The target is a RidA family protein from Pseudomonadota.

Target sequence: MTTSLTEISTPNAPAAIGPYSQGVQFKGLIFISGQLGLDPKAGTLVGPDVLNQTQQILLNLAAIAESAKTPLSRLLKLTIYLVDLGDFDAVNQLLQQSFKQPYPARTTIGVNALPKGARIEIDAILAKADG

Starting nanobody, numbered sequentially along the chain: QVQLQESGGGLVQAGGSLRLSCAASGNTYNMNLMGWYRQAPGKEREFVAAISILGLTNYADSVKGRFTISRDNAKNTVYLQMNSLKPEDTAVYYCASILGGYWGQGTQVTVSS

The two are predicted to dock like this:
Amino acid sequence: MTTSLTEISTPNAPAAIGPYSQGVQFKGLIFISGQLGLDPKAGTLVGPDVLNQTQQILLNLAAIAESAKTPLSRLLKLTIYLVDLGDFDAVNQLLQQSFKQPYPARTTIGVNALPKGARIEIDAILAKADG
Amino acid sequence: QVQLQESGGGLVQAGGSLRLSCAASGNTYNMNLMGWYRQAPGKEREFVAAISILGLTNYADSVKGRFTISRDNAKNTVYLQMNSLKPEDTAVYYCASILGGYWGQGTQVTVSS
């Protein structure tokens, strides 16, 4: 078997409901699909509040990374999509509490809408842990 | 490094209550987002609840209204108050440092019908 692309999947994050994987791994890099603040089993938003959605996103990202035996301290890049950029400071404070330096590289942008009426979506790239 | 030690598990009748504790020690960053997971025989480990250093909580739908996660930051301890227990809550419960990827050894909770 010579394929270098590996699917990452876990029941502890919302199931992939379309033509995408929760995550894929290639040559020591892990790419995680955009996560919404969805309960992993129900597939519904945990609530309307952007901070609760952000914390659920961190839980979902951590679950996908754990399936590849990699902690979130190995984050390289985040892309953050916000329906309302007025939420930027509150989300930023939560993320500051959630990561240690050096912080991952980051893009944060405003978007017109997100799936399921979510207020925030985050995708991620990690460096796979050696052990 | 973080070390996690769960306690408070046991046997309880359906409808009863238990309170789990997780004593954490080590790097404070690893304590900023703490959680409880559970694993029943033959099943994968599943999320139960999480709490951040700021006190923001998340719950699995199956436990909302019955379980309450809390933390005492001065004691570096996280708690799970489990009320209205059901036989399907029977599992080994694990404390986790979610950001660090560290796990405790687990404590057994058995709910008899």
């Amino acid at each position: 078997m010579t394929t270098s692309l590996t699917e990452i999947s876990t029941p502890n994050a919302p199931a992939a409901i379309g033509p995408y994987s929760q995550g894929v791994q290639f040559k020591g890099l892990i790419f995680i699909s955009g996560q919404l603040g969805l309960d992993p089993k129900a597939g519904t938003l945990v609530g309307p509040d952007v901070l609760n959605q952000t914390q659920q996103i961190l839980l979902n990202l951590a679950a996908i990374a754990e399936s590849a035996k990699t902690p979130l301290s190995r984050l390289l890049k985040l892309t953050i999509y916000l329906v309302d950029l007025g939420d930027f400071d509150a989300v930023n404070q939560l993320l500051q509490q959630s990561f240690k330096q050096p912080y991952p590289a980051r893009t944060t942008i405003g978007v017109n809408a997100l799936p399921k009426g979510a207020r925030i979506e985050i995708d991620a790239i990690l460096a796979k842990a050696d052990g | 490094q973080v070390q996690l030690q769960e306690s408070g598990g046991g046997l309880v009748q359906a409808g009863g209550s238990l309170r789990l504790s997780c004593a954490a020690s080590g790097n404070t960053y690893n304590m900023n987002l703490m959680g409880w997971y559970r694993q029943a025989p033959g099943k994968e480990r599943e999320f139960v609840a999480a709490i951040s250093i700021l006190g923001l909580t998340n719950y699995a739908d199956s436990v909302k209204g019955r379980f309450t996660i809390s933390r005492d930051n001065a004691k570096n301890t996280v708690y799970l108050q489990m009320n209205s227990l059901k036989p399907e809550d029977t599992a080994v419960y694990y404390c986790a440092s979610i950001l660090g990827g560290y796990w405790g050894q687990g404590t057994q909770v058995t709910v008899s019908s």

All structures and outcomes here are computed predictions, not measurements.

Q: Imagine the starting binder with only N32K changed. How would its predicted affinity compare?

A: Higher, and this becomes the working design. In CDR1, Asn32 hydrogen-bonds to the target's Gln97 backbone, whereas lysine only grazes Gln97 and Phe99. Elsewhere one hydrogen bond forms and another breaks, so the contacts leave the gain unexplained.

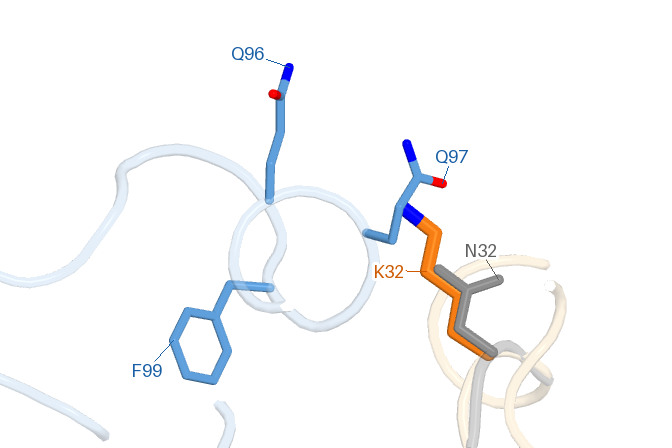
N32K beside target Gln96, Gln97 and Phe99, with the old side chain gray, the new one orange and target residues blue. The close-ups each come from a single predicted structure, whose polar contacts are dashed; a bond that most other predictions lack is treated as absent in the text.

Q: Is G100A predicted to compromise binding?

A: Yes, so glycine stays. Either residue at this CDR3 position just brushes target Pro71. The cost may be indirect, since binder Asn58 loses hydrogen bonds to target Asn52 and Gln56.

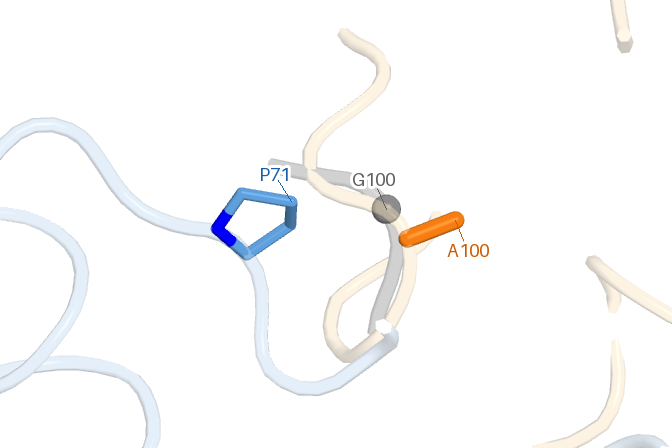
G100A beside target Pro71.

Q: Would Y29F tighten or loosen the modelled grip?

A: Loosen it, so tyrosine stays. Without its hydroxyl, this CDR1 ring still rests against target Phe99 and Lys100 but trades Ser73 for Ser98. Binder Asn58 again loses a hydrogen bond to target Asn52, which may contribute.

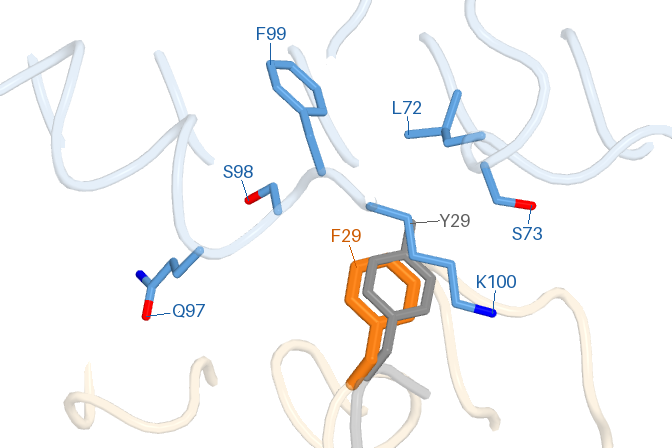
Y29F with target Ser73, Ser98, Phe99 and Lys100.

Q: Is the I98V+G100A variant predicted to be a stronger or weaker binder than the working design?

A: Stronger, and both changes are kept. In CDR3, the smaller Val98 preserves the hydrophobic contact with target Leu59, while Ala100 scarcely reaches target Pro71. Since G100A alone hurts, the credit appears to belong to I98V. Valine may fit more easily, though the contacts show no difference.

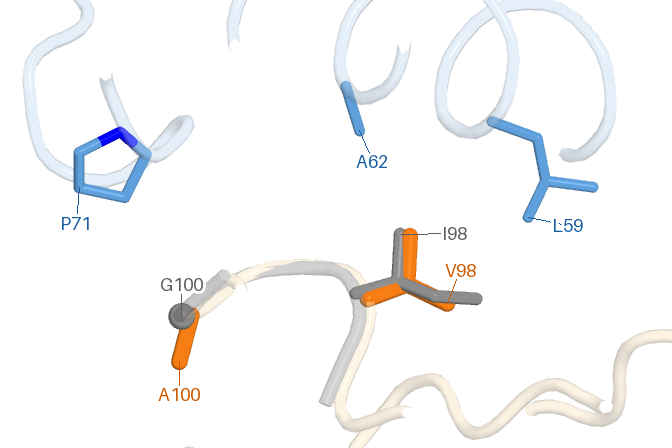
I98V+G100A with target Leu59, Ala62 and Pro71.

Q: Does L33V+L99F make the computed association less stable?

A: Yes, and the pair is dropped. Binder Leu33 in CDR1 lies against the helix bearing target Gln55 and Leu59, whereas the shorter valine meets Ser98 instead. Binder Phe99 adds packing with target Leu58, Leu59, Ala62 and Leu72. Losing Leu33's contacts may outweigh this, but neither change is tested alone.

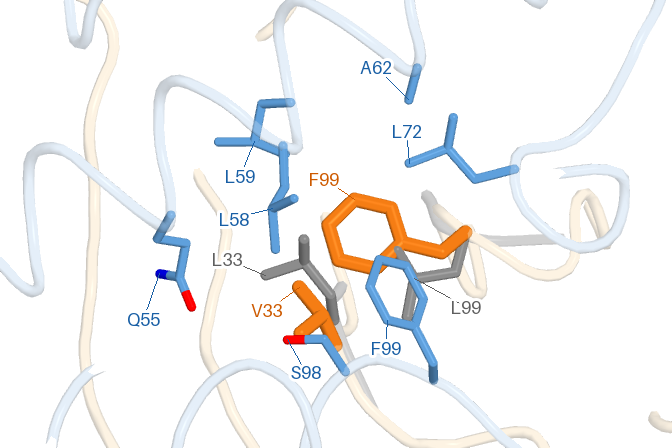
L33V+L99F with target Gln55, Leu58, Leu59, Leu72 and Ser98.

Q: Is S52N+L54G likely to make the binder stickier?

A: Yes, it is predicted to be stickier, and both CDR2 changes join the working design. Binder Ser52 only skims target Gln55 and Gln97, while the longer asparagine hydrogen-bonds to both. Glycine removes Leu54's packing against Gln97, which binder Ile53 takes up. Either change could be responsible.

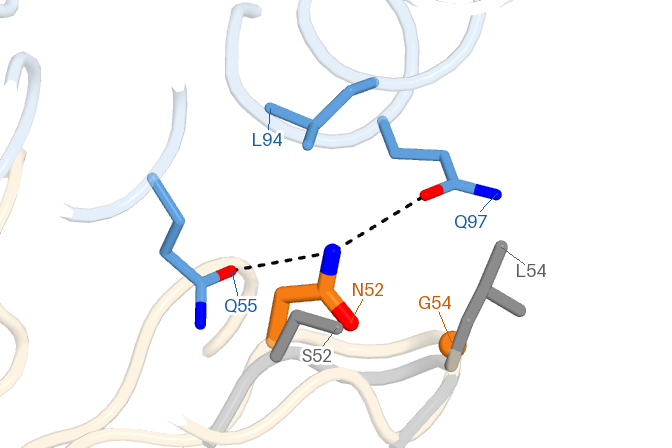
S52N+L54G with target Gln55, Leu94 and Gln97.

Q: Imagine the working design with Y29F+N30D. How would its predicted affinity compare?

A: Roughly unchanged, so neither is adopted. Either ring at binder position 29 leans on target Lys100, and Asp30 turns asparagine's faint contact with that lysine into a salt bridge. Losses elsewhere, including binder Asn52's hydrogen bond to target Gln97, may offset the new charge pair.

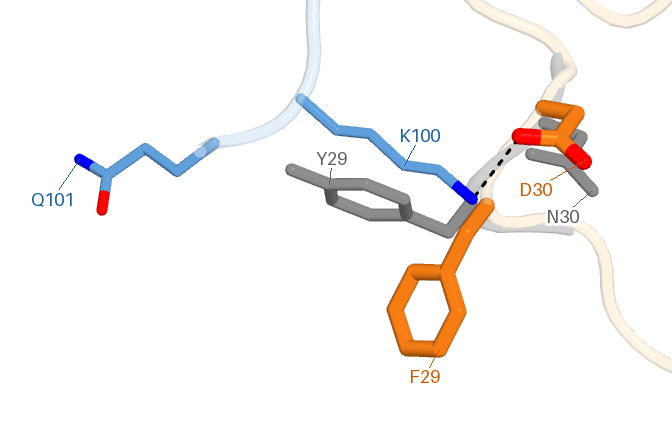
Y29F+N30D with target Lys100 and Gln101.

Q: Does reverting the binder with N52S compromise predicted binding?

A: No, it is intact, though the working design keeps asparagine. Serine gives up the hydrogen bonds to target Gln55 and Gln97, while binder Leu56 gains packing with target Asn52 and Leu94. Those bonds seem dispensable, which points to L54G as the source of the earlier gain, perhaps by letting the loop settle.

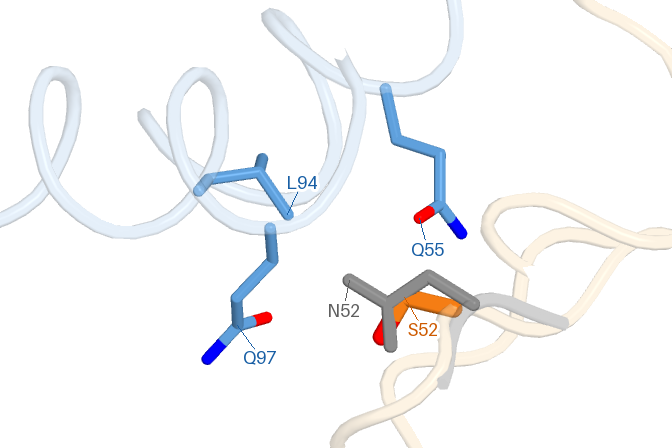
N52S with target Gln55, Leu94 and Gln97.

Q: Would L33N+N58L tighten or loosen the modelled grip?

A: Loosen it greatly, and the variant is discarded. Binder Leu33 normally covers target Gln55 and Leu59, while Asn58 in CDR2 hydrogen-bonds to target Asn52, Gln55 and Gln56. The variant cannot be placed reliably, so its contacts are unknown. Plausibly, asparagine suits the greasy spot poorly, and leucine cannot replace the amide's bonds.

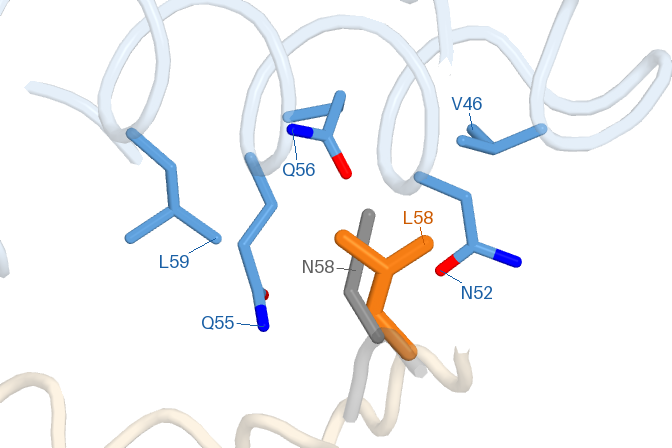
N58L with target Asn52, Gln55, Gln56 and Leu59.

Q: Which better describes the prediction for N30T+L33N, a stronger binder or a weaker one?

A: A weaker one, so the working design stands. Thr30 loses a marginal contact with target Lys100. Asn33 leaves target Gln55 and Leu59 for Ser98, and binder Asn52 loses both hydrogen bonds. Position 33 is the likelier cause, having more packing to lose.

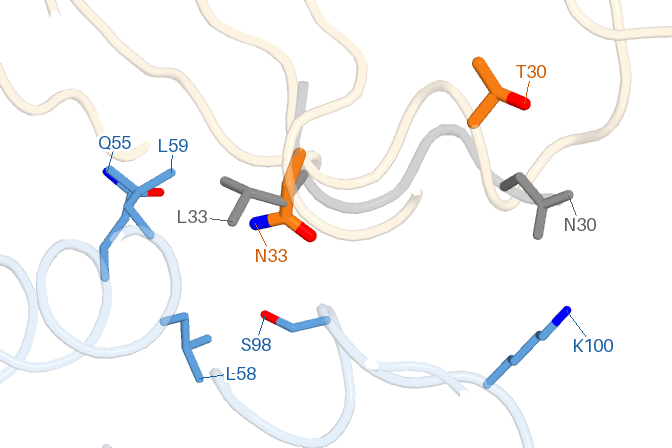
N30T+L33N with target Gln55, Leu59, Ser98 and Lys100.

Q: Does L33S+Y59H make the computed association less stable?

A: Yes, and it is set aside. Small, polar Ser33 retains only a trace of leucine's contact with target Leu59. Binder His59 has no consistent partner, but the tyrosine it replaces hardly meets target Asp39 anyway. Suspicion again falls on lost packing at position 33.

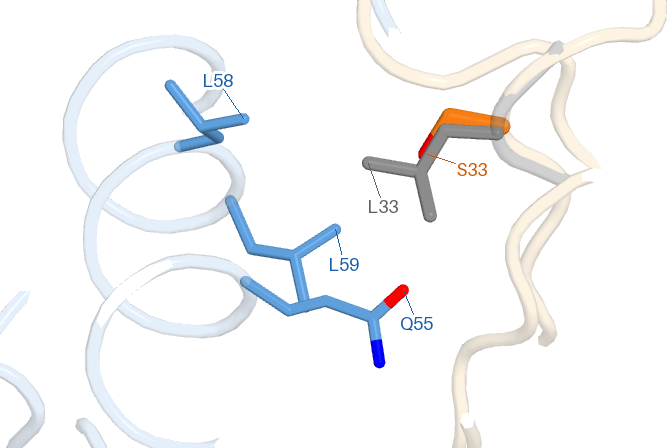
L33S with target Gln55, Leu58 and Leu59.

Q: Is L33N+A50G likely to make the binder stickier?

A: No, it is predicted to be far less sticky and is not kept. Binder Leu33 and Ala50, in CDR2, both press against target Leu59. No trustworthy structure emerges for the variant, but stripping two nonpolar contacts from the same leucine could explain the large drop.

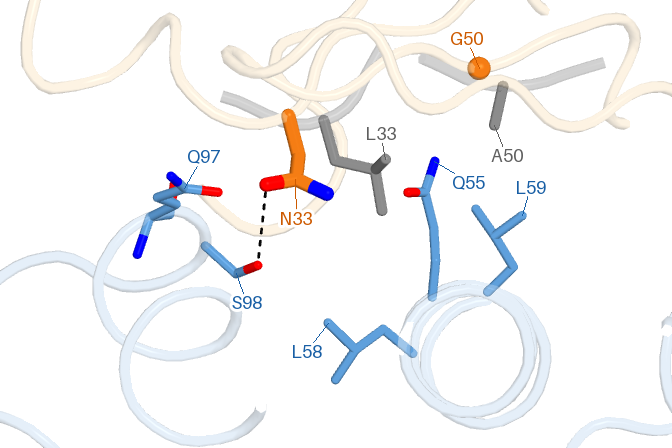
L33N+A50G with target Gln55, Leu58 and Leu59.

Q: Imagine a variant differing from the working design only by Y29S+N52S. How would its predicted affinity compare?

A: It is comparable, and nothing is carried forward. Ser29 loses most of tyrosine's contact with target Lys100. Ser52 again forfeits two hydrogen bonds while binder Leu56 gains packing. As N52S alone is neutral, the ring at position 29 appears unnecessary in this setting.

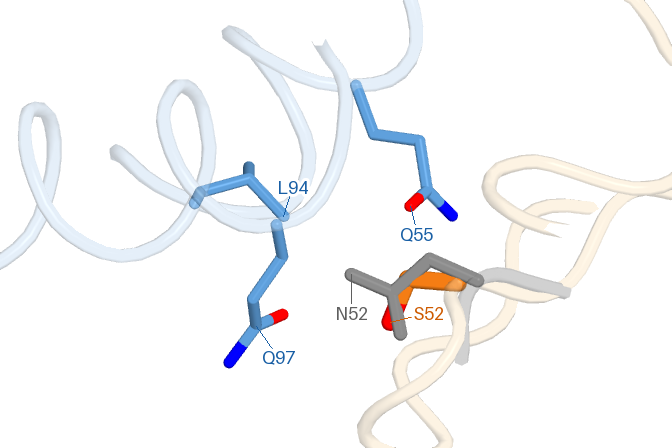
N52S with target Gln55, Leu94 and Gln97.

Q: Is L33F+N58G predicted to compromise binding?

A: Yes, severely, so it is rejected. Phe33 keeps leucine's contacts with target Gln55 and Leu59 and adds Leu58. Gly58, however, loses every hydrogen bond to target Asn52, Gln55 and Gln56, and binder Asn52 and Thr57 lose theirs too. This implicates N58G, although the bulky ring may share the blame.

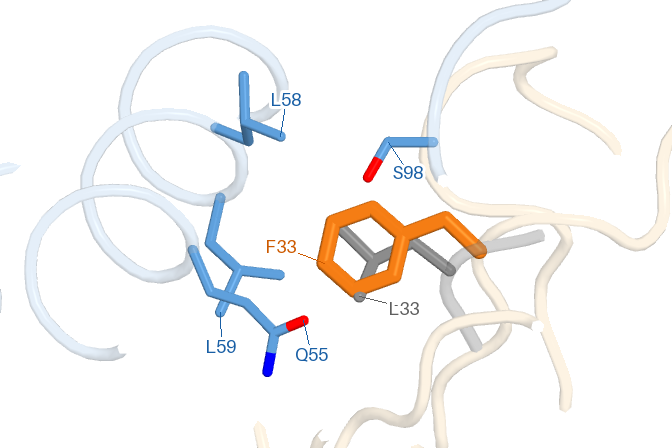
L33F with target Gln55, Leu58, Leu59 and Ser98.

Q: Would K32N+A100G tighten or loosen the modelled grip?

A: Neither, likely, and the working design is unchanged. Binder position 32 exchanges packing against target Ser98 for a hydrogen bond to the Gln97 backbone, and position 100 still just brushes target Pro71. Given the earlier single changes, the two reversions may cancel, or both may now matter little.

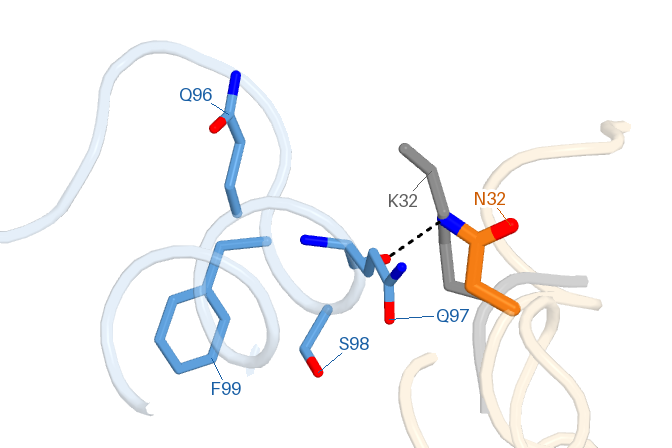
K32N with target Gln96, Gln97, Ser98 and Phe99.

The best design overall carries N32K+S52N+L54G+I98V+G100A and is predicted to bind far better than the start, with a confidently modelled interface.

Final sequence: QVQLQESGGGLVQAGGSLRLSCAASGNTYNMKLMGWYRQAPGKEREFVAAINIGGLTNYADSVKGRFTISRDNAKNTVYLQMNSLKPEDTAVYYCASVLAGYWGQGTQVTVSS

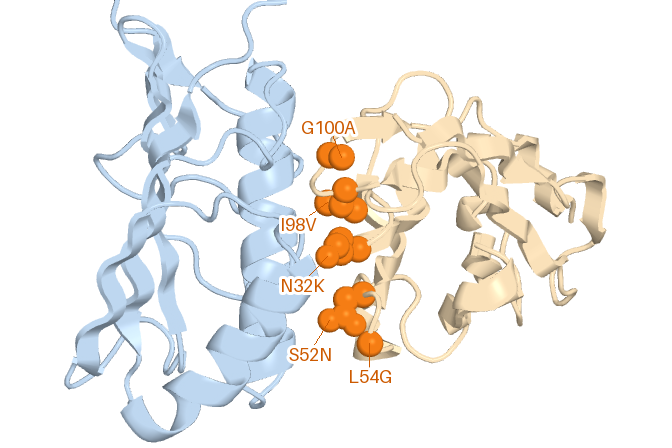
The final complex, with the target pale blue, the binder pale orange and the changed side chains as orange spheres.

The predictions favor a binder that surrounds target Leu59 with nonpolar side chains, here Leu33, Phe47, Ala50 and Val98, with valine preferred to isoleucine. Beside that patch, they favor an amide at binder position 58 to hydrogen-bond with target Asn52, Gln55 and Gln56. Glycine appears better than leucine at binder position 54, and Leu99 supplies packing as well as backbone bonds to target Leu72 and Ser73.

Binder position 52 accepts serine or asparagine, and position 29 is tolerant in some settings. Above all, the predictions argue against small or polar residues at position 33 and against removing Asn58, although those changes are only ever tested in pairs. An added salt bridge or wider packing brings no predicted gain in the variants that give up other contacts along the way.